The target is a bacterial DUF4325 domain-containing protein.

Target sequence: MEKIEISVLKHFSPTPGPRYIHEGKFSGELFRQTVLYPKVSEAIEKNIPFEVNLDKTAGYGTSFLEESFGGLIRIHKLSYDKILSLMTLISKEEDYLIDDVNEYLNDANEESKK

Starting nanobody, numbered sequentially along the chain: AVQLQASGGGFVQPGGSLRLSCAASGFVSSLGGMGWFRQAPGKEREFVSAILLIIGSTYYADSVKGRFTISRDNSKNTVYLQMNSLRAEDTATYYCAAIKYGINFDETTFDYWGQGTQVTVSS

Here is the predicted structure of the unmutated complex.
């Protein structure tokens, strides 16, 4: 079955950084703009699964992950329901990040209703 | 599909300059970035430089920083590599390449490749 694969290590950086482009290298904003949004948008358009692999990096700050994933909804106005239906998160080294990312997506969705 | 056409190679003395061009055609709206790799005889192909076509951010290998400048035209389907202060070690076949997504610029992440253009730096 066809799926879209997204890897922070492979497509972006072994050292994810701050929230915004202006704050430093490898920001969540940059990851979202150059990798995450284009691939997730393609997956939604084609209605095919996508997989985001968070493993094998130096780790993640809350701000990086919230800007990356929450921004899909806040900035790009993607459907929360579509993202949840198509997305698989892989985070074997730090499995709590799966819950964190899902929370950021939910928070962004709840905020978009206001 | 995307086709890449590189040009501008040649012979130059050490300390000289060359400007490479790479024009993309086809479905160019799918491209996130374009850049250059090079391969000297008996060596592996190595990253030289890349530019993100929409954002405009530029990236350079340490060996060329300060000597090479990558740029793009207004249409964002042609990129240029200005190579100054050329050294014998810069002698290689230079390949234009394009990437659909990401900023991890190694050989395996680039989706499209052009034909090489030879740069020879010799006295």
């Amino acid at each position: 079955m066809e799926k879209i694969e997204i890897s922070v290590l492979k497509h972006f950086s072994p050292t994810p950084g701050p929230r915004y482009i202006h704050e430093g290298k490898f920001s969540g904003e940059l990851f979202r703009q150059t990798v995450l949004y284009p691939k997730v948008s393609e997956a939604i358009e084609k209605n095919i699964p996508f997989e985001v692999n968070l493993d094998k990096t130096a780790g993640y700050g809350t701000s990086f992950l919230e800007e990356s994933f929450g921004g899909l909804i806040r900035i790009h106005k993607l459907s929360y329901d579509k993202i949840l239906s198509l997305m698989t998160l892989i985070s074997k080294e730090e499995d709590y990040l799966i819950d964190d990312v899902n929370e950021y997506l939910n928070d962004a969705n709840e905020e978009s209703k206001k | 599909a995307v086709q890449l056409q590189a040009s501008g190679g040649g012979f130059v003395q050490p300390g000289g300059s060359l400007r490479l061009s790479c024009a993309a055609s086809g479905f160019v709206s799918s491209l996130g970035g374009m850049g250059w790799f090079r391969q000297a005889p008996g060596k592996e192909r190595e990253f030289v430089s890349a530019i993100l076509l929409i954002i405009g951010s530029t990236y350079y290998a340490d060996s060329v920083k300060g000597r090479f400048t990558i740029s793009r035209d207004n249409s964002k389907n042609t990129v240029y590599l200005q190579m100054n202060s050329l050294r014998a070690e810069d002698t290689a076949t230079y390949y234009c390449a394009a990437i659909k997504y990401g900023i991890n610029f190694d050989e395996t992440t680039f989706d499209y490749w052009g034909q090489g253009t030879q740069v020879t730096v010799s006295s």

All the structures and binding outcomes that follow are computed predictions, and none has been measured.

We begin with I103Y, in the nanobody's CDR3. The starting sequence, our first parent, has no reliable placement on the target, so we cannot say what Ile103 touches. Predicted affinity decreases. The tyrosine variant has no reliable placement either, which leaves us without a structural explanation.

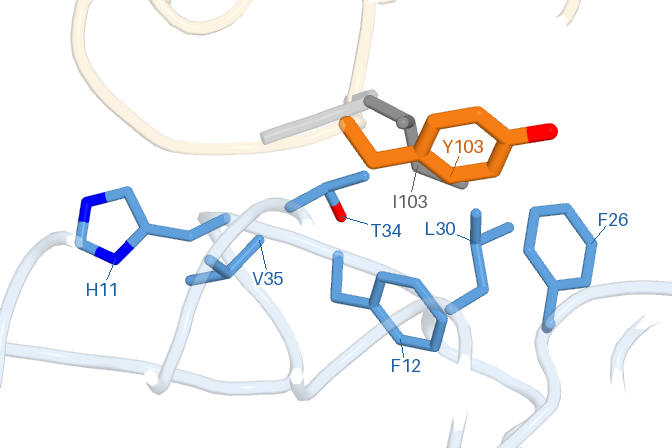
I103Y, with the old side chain in gray, the new one in orange, and target residues His11, Phe12, Phe26, Leu30, Thr34 and Val35 in blue. Dashes in these pictures mark polar contacts in a single prediction; the description keeps to bonds found in a majority of the models.

Two residues back in the same loop, Y101P replaces a tyrosine whose partners are equally unclear. This lowers predicted affinity, and we keep the parent sequence. Proline removes an aromatic ring and constrains the backbone, but without a dependable complex we cannot tell which matters.

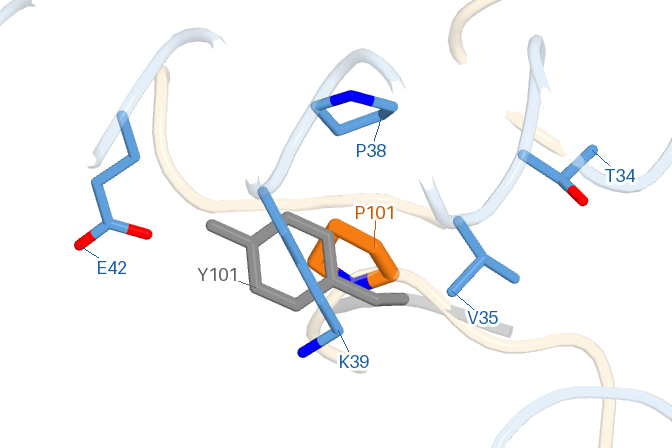
Y101P beside target residues Thr34, Val35, Pro38, Lys39 and Glu42.

Y101D gives that same tyrosine's place to a short, negatively charged side chain. Again, predicted affinity decreases. The binding geometry remains unresolved, so contacts offer no reason.

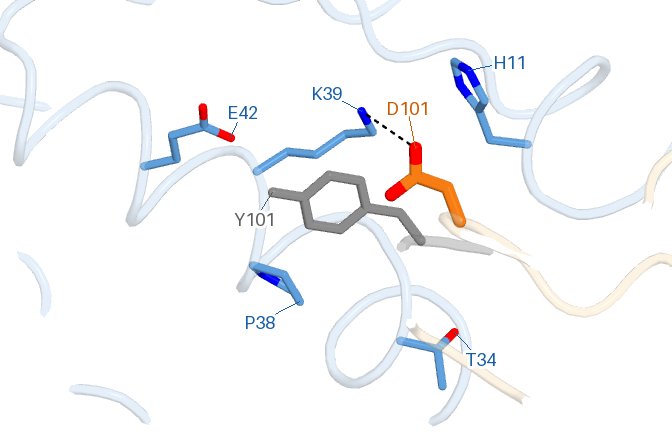
Y101D with target residues His11, Thr34, Pro38, Lys39 and Glu42.

Now take I103G, which removes the side chain of Ile103, still with no known partners. The result is a decrease in predicted affinity. Lost hydrophobic surface or a floppier loop could be responsible, though the complex is too uncertain to say.

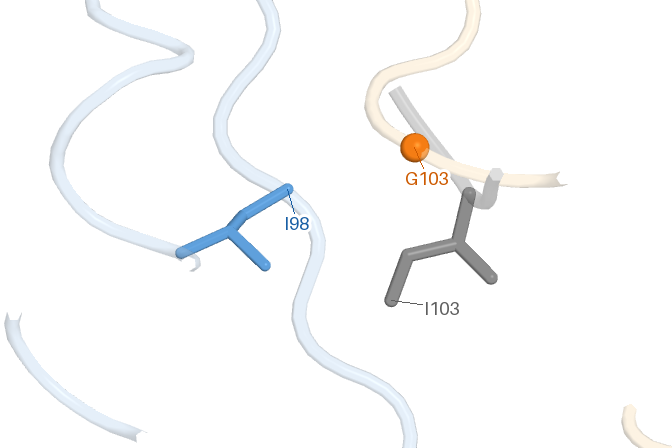
I103G, with the old binder laid onto the new pose and target residue Ile98 drawn.

I103V shortens the same isoleucine by just one carbon. Predicted affinity decreases here too, and no clear binding mode emerges. With larger and smaller replacements both behind it, isoleucine appears to have a suitable size, and it stays.

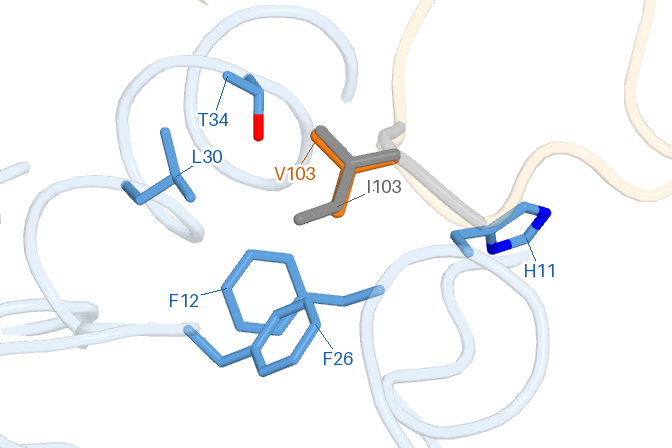
I103V among target residues His11, Phe12, Phe26, Leu30 and Thr34.

Let's move to CDR2 and I55L, where we cannot assign contacts to Ile55. Predicted affinity increases, and this design becomes the parent sequence. The nanobody now takes a well-defined position, with Leu55 brushing Leu30, Gln33 and Thr34 on a target helix. Contacts this light hardly explain the gain. Perhaps moving the side chain's branch one carbon away from the backbone lets the loop settle more easily.

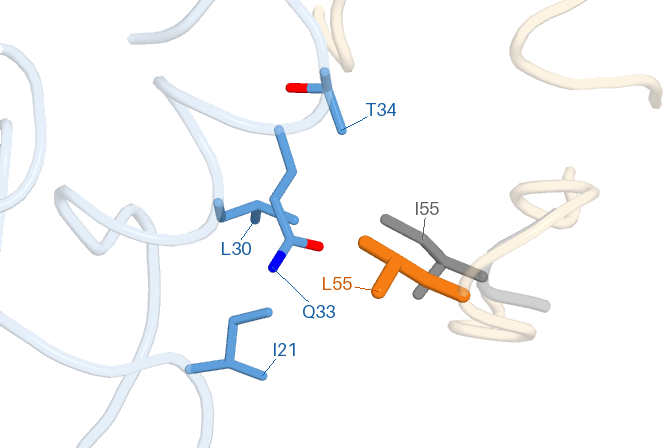
I55L near target residues Ile21, Leu30, Gln33 and Thr34.

In this background we revisit Y101P. The binder's Tyr101 now lies against the target's Pro38 and Lys39 and hydrogen-bonds to its Glu42. Predicted affinity decreases sharply, and the defined binding mode is gone. Proline can supply neither the broad ring nor the hydroxyl that reaches the glutamate, which probably accounts for much of the loss.

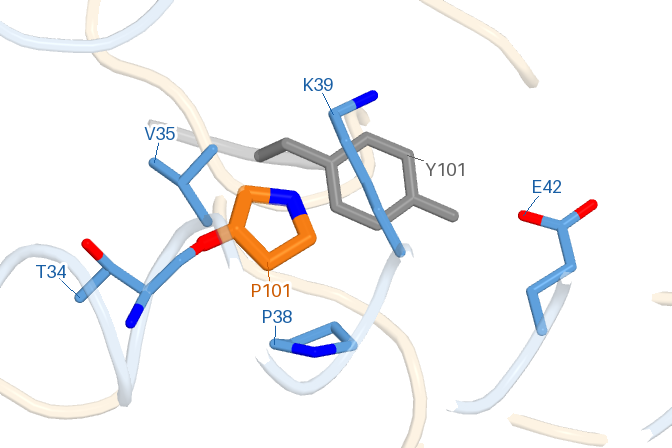
Y101P in the Leu55 background, with target residues Thr34, Val35, Pro38, Lys39 and Glu42.

Y59I changes a CDR2 tyrosine that only grazes the target's Leu30. We see a large decrease in predicted affinity, and the nanobody can no longer be placed with confidence. So faint a contact does not explain that. Tyr59 may instead support the binder's own loops.

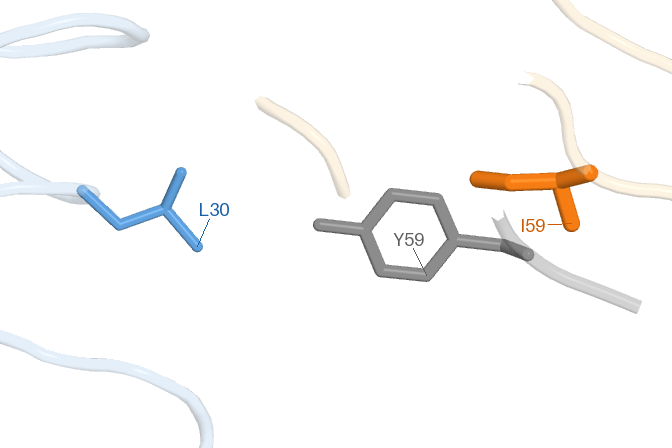
Y59I next to target residue Leu30.

With T108E, we put a negative charge on a CDR3 position that has no lasting contact with the target. Predicted affinity is essentially unchanged. Glu108 finds no steady partner either, and although the binder's Ile103 stops packing against the target's Thr34, that seems to cost little. The parent sequence keeps Thr108.

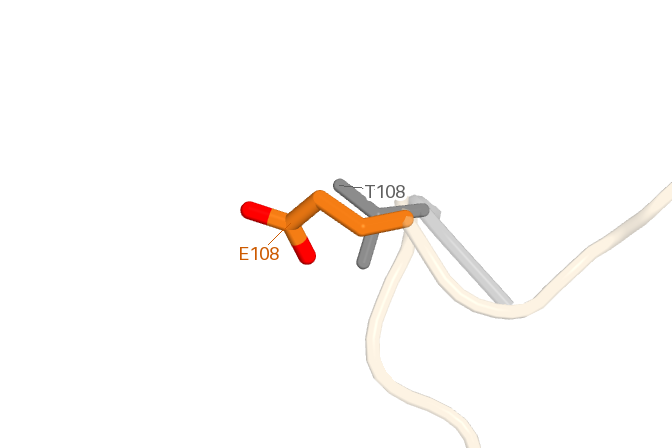
T108E, with no target residue close enough to be drawn.

Next door, T109N replaces another threonine without a steady target partner. The mutation increases predicted affinity and is carried forward. Asn109 donates a hydrogen bond to the backbone of Lys10, in a target loop. Loops often leave backbone groups available, and asparagine's amide plausibly reaches one that threonine's shorter side chain cannot.

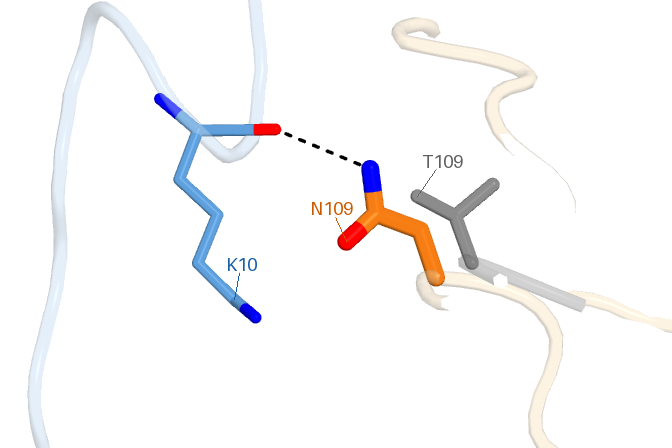
T109N beside target residue Lys10.

Consider G102T, in CDR3, where the backbone of Gly102 hydrogen-bonds to the backbone of the target's Thr34. Predicted affinity decreases steeply, leaving no trustworthy complex. The main chains come so close here that there is probably no room for a side chain, or the loop may need a conformation that only glycine adopts easily.

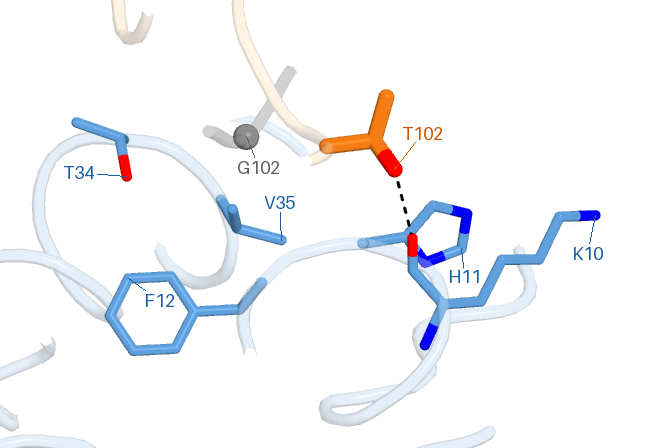
G102T with target residues Lys10, His11, Phe12, Thr34 and Val35.

Y101R puts a long, positive side chain where the tyrosine meets the target's Pro38, Lys39 and Glu42. The decrease in predicted affinity is large, and the placement becomes uncertain. Arginine could in principle pair with the glutamate, but neither charge has helped at this position. The site seems to prefer an aromatic ring with a polar tip.

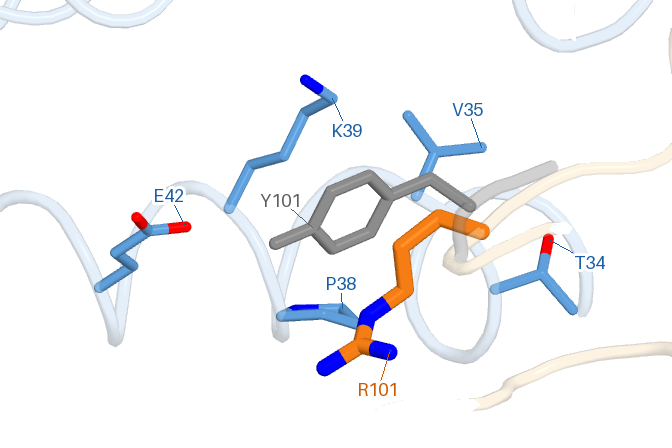
Y101R, laid onto the earlier design's pose, with target residues Thr34, Val35, Pro38, Lys39 and Glu42.

N109L exchanges the asparagine bonded to the target's Lys10 backbone for a nonpolar residue of similar size. Predicted affinity decreases, so Asn109 stays. Leu109 rests against Lys10 but cannot make the hydrogen bond, and the binder's Asn104 loses its own packing against that lysine. This suggests that the amide matters more than simply filling the space.

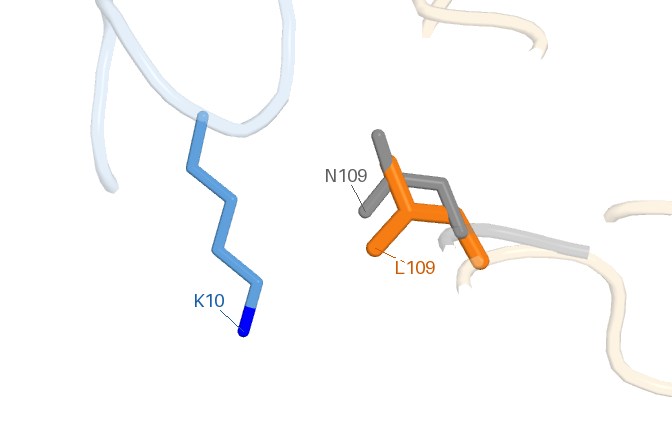
N109L beside target residue Lys10.

Back in CDR2, S57I replaces a serine that makes no consistent contact with the target. Here predicted affinity increases, giving us a new parent sequence. Ile57 lightly touches the target's Ile21 and Leu30. Both are hydrophobic, so even partly covering them with a nonpolar side chain may be what helps.

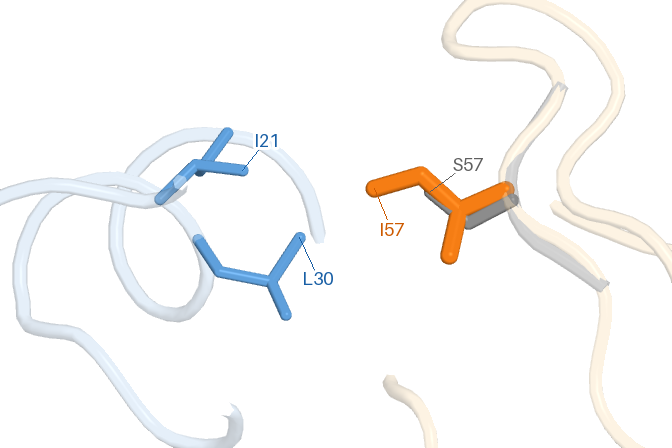
S57I near target residues Ile21 and Leu30.

G102N adds a polar side chain to the glycine that pairs with the target's Thr34 backbone. It decreases predicted affinity greatly. Asn102 leans on the target's His11, and the binder's Ile103 gains packing against target Leu30 and Thr34. But the binder's Tyr101 and Asn109 lose their hydrogen bonds to the target, and its Asn104 comes away from target Phe12. As with threonine, a side chain here seems to disturb the way the whole loop sits.

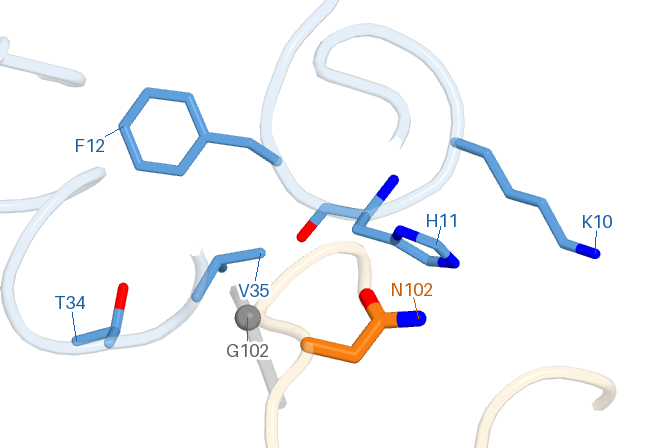
G102N among target residues Lys10, His11, Phe12, Thr34 and Val35.

In L55H, the leucine being replaced skims the target's Ile21, Leu30, Gln33 and Thr34. Predicted affinity holds about level, and we retain Leu55. His55 packs against Leu30 and Gln33 and hydrogen-bonds to the latter, while the binder's Ile103 also gains contact with that target leucine. The cost of partly burying a polar ring may offset these gains. Notice that histidine, like leucine, lacks isoleucine's branch next to the backbone.

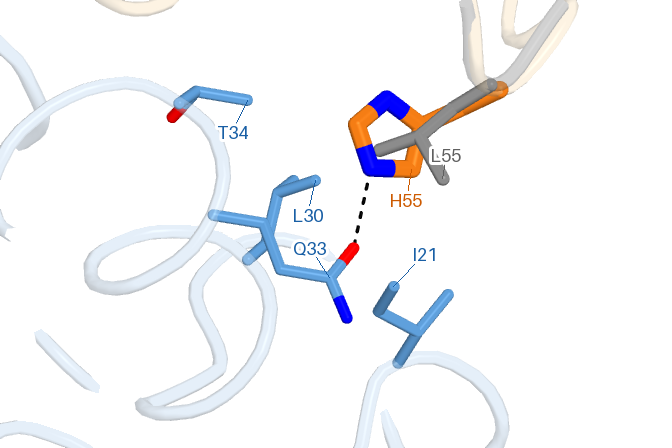
L55H with target residues Ile21, Leu30, Gln33 and Thr34.

We return to I103Y, now that we can see Ile103 nestled against the target's Phe12 and Phe26, with its backbone hydrogen-bonded to that of target His11. Predicted affinity decreases substantially, and the complex loses its definition. Tyrosine is probably too bulky for this hydrophobic spot, whereas valine and glycine may have underfilled it.

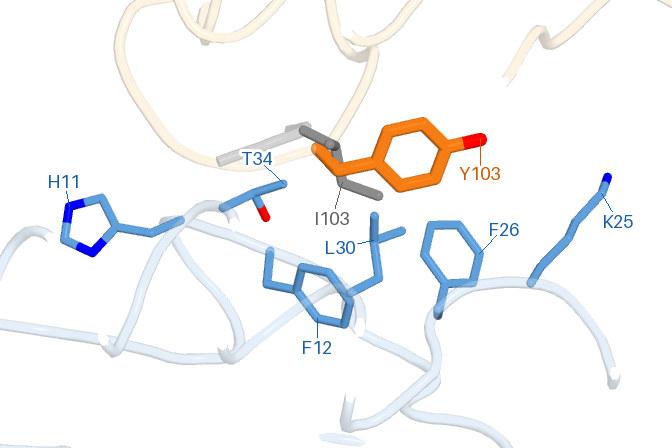
I103Y among target residues His11, Phe12, Lys25, Phe26, Leu30 and Thr34.

L52F enlarges a CDR2 leucine that makes glancing contact with the target's Leu30 and Thr34. This brings a large decrease in predicted affinity, and Leu52 stays. Phe52 packs against the target's Thr34, the binder's Leu55 against target Gln33, and its Ile103 against target Leu30 and Thr34. These added contacts do not explain the loss, though the larger ring might strain the neighboring loops.

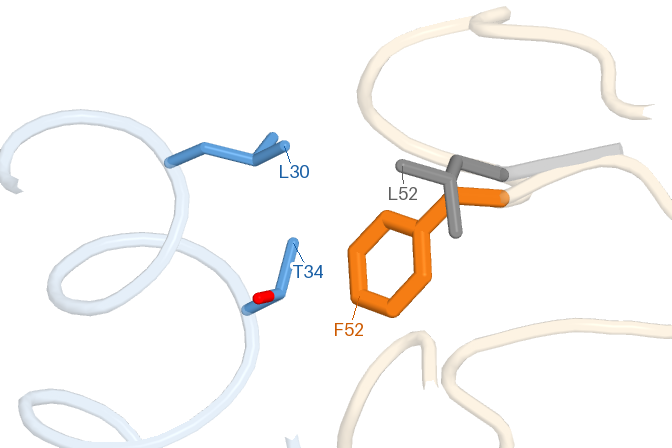
L52F beside target residues Leu30 and Thr34.

The best design in the series therefore carries I55L, S57I and T109N. Its predicted affinity is far above that of the starting sequence, and its interface is modelled with confidence.

Its sequence is: AVQLQASGGGFVQPGGSLRLSCAASGFVSSLGGMGWFRQAPGKEREFVSAILLILGITYYADSVKGRFTISRDNSKNTVYLQMNSLRAEDTATYYCAAIKYGINFDETNFDYWGQGTQVTVSS

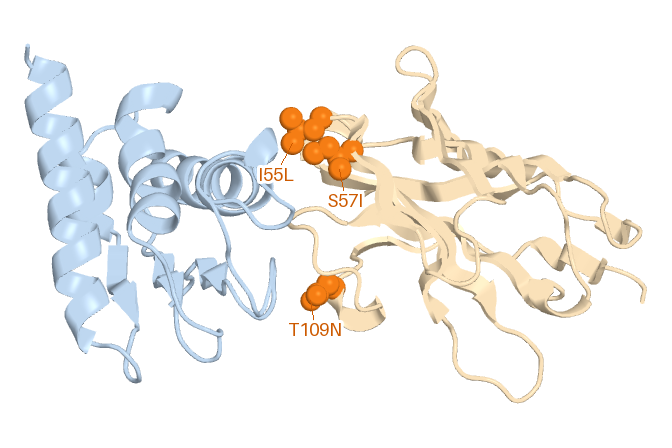
The whole final complex, with the target pale blue, the binder pale orange, and the side chains changed by I55L, S57I and T109N as orange spheres.

So what does this target want from a binder? The predictions favor an interface carried by CDR3. Tyr101 offers a ring to the target's Pro38 and Lys39 and a hydroxyl to its Glu42. Gly102 brings the binder's backbone up to that of target Thr34. Ile103 fits a medium-sized hydrophobic side chain against the target's Phe12 and Phe26 while pairing with the backbone of its His11. The binder's Asn104, never varied here, hydrogen-bonds to the target backbone from Leu9 through His11, and its Asn109 adds an amide that reaches the backbone of target Lys10.

In CDR2, the predictions favor leucine or histidine over isoleucine at 55, a hydrophobic isoleucine at 57, and keeping Leu52 and Tyr59, however light their contacts look. Back in CDR3, position 108 tolerates glutamate. The predictions argue against proline or a charge at 101, a side chain at 102, a larger or smaller residue at 103, and a nonpolar replacement for Asn109. They also give us no reason to add contacts for their own sake, especially at the expense of the hydrogen bonds made by CDR3.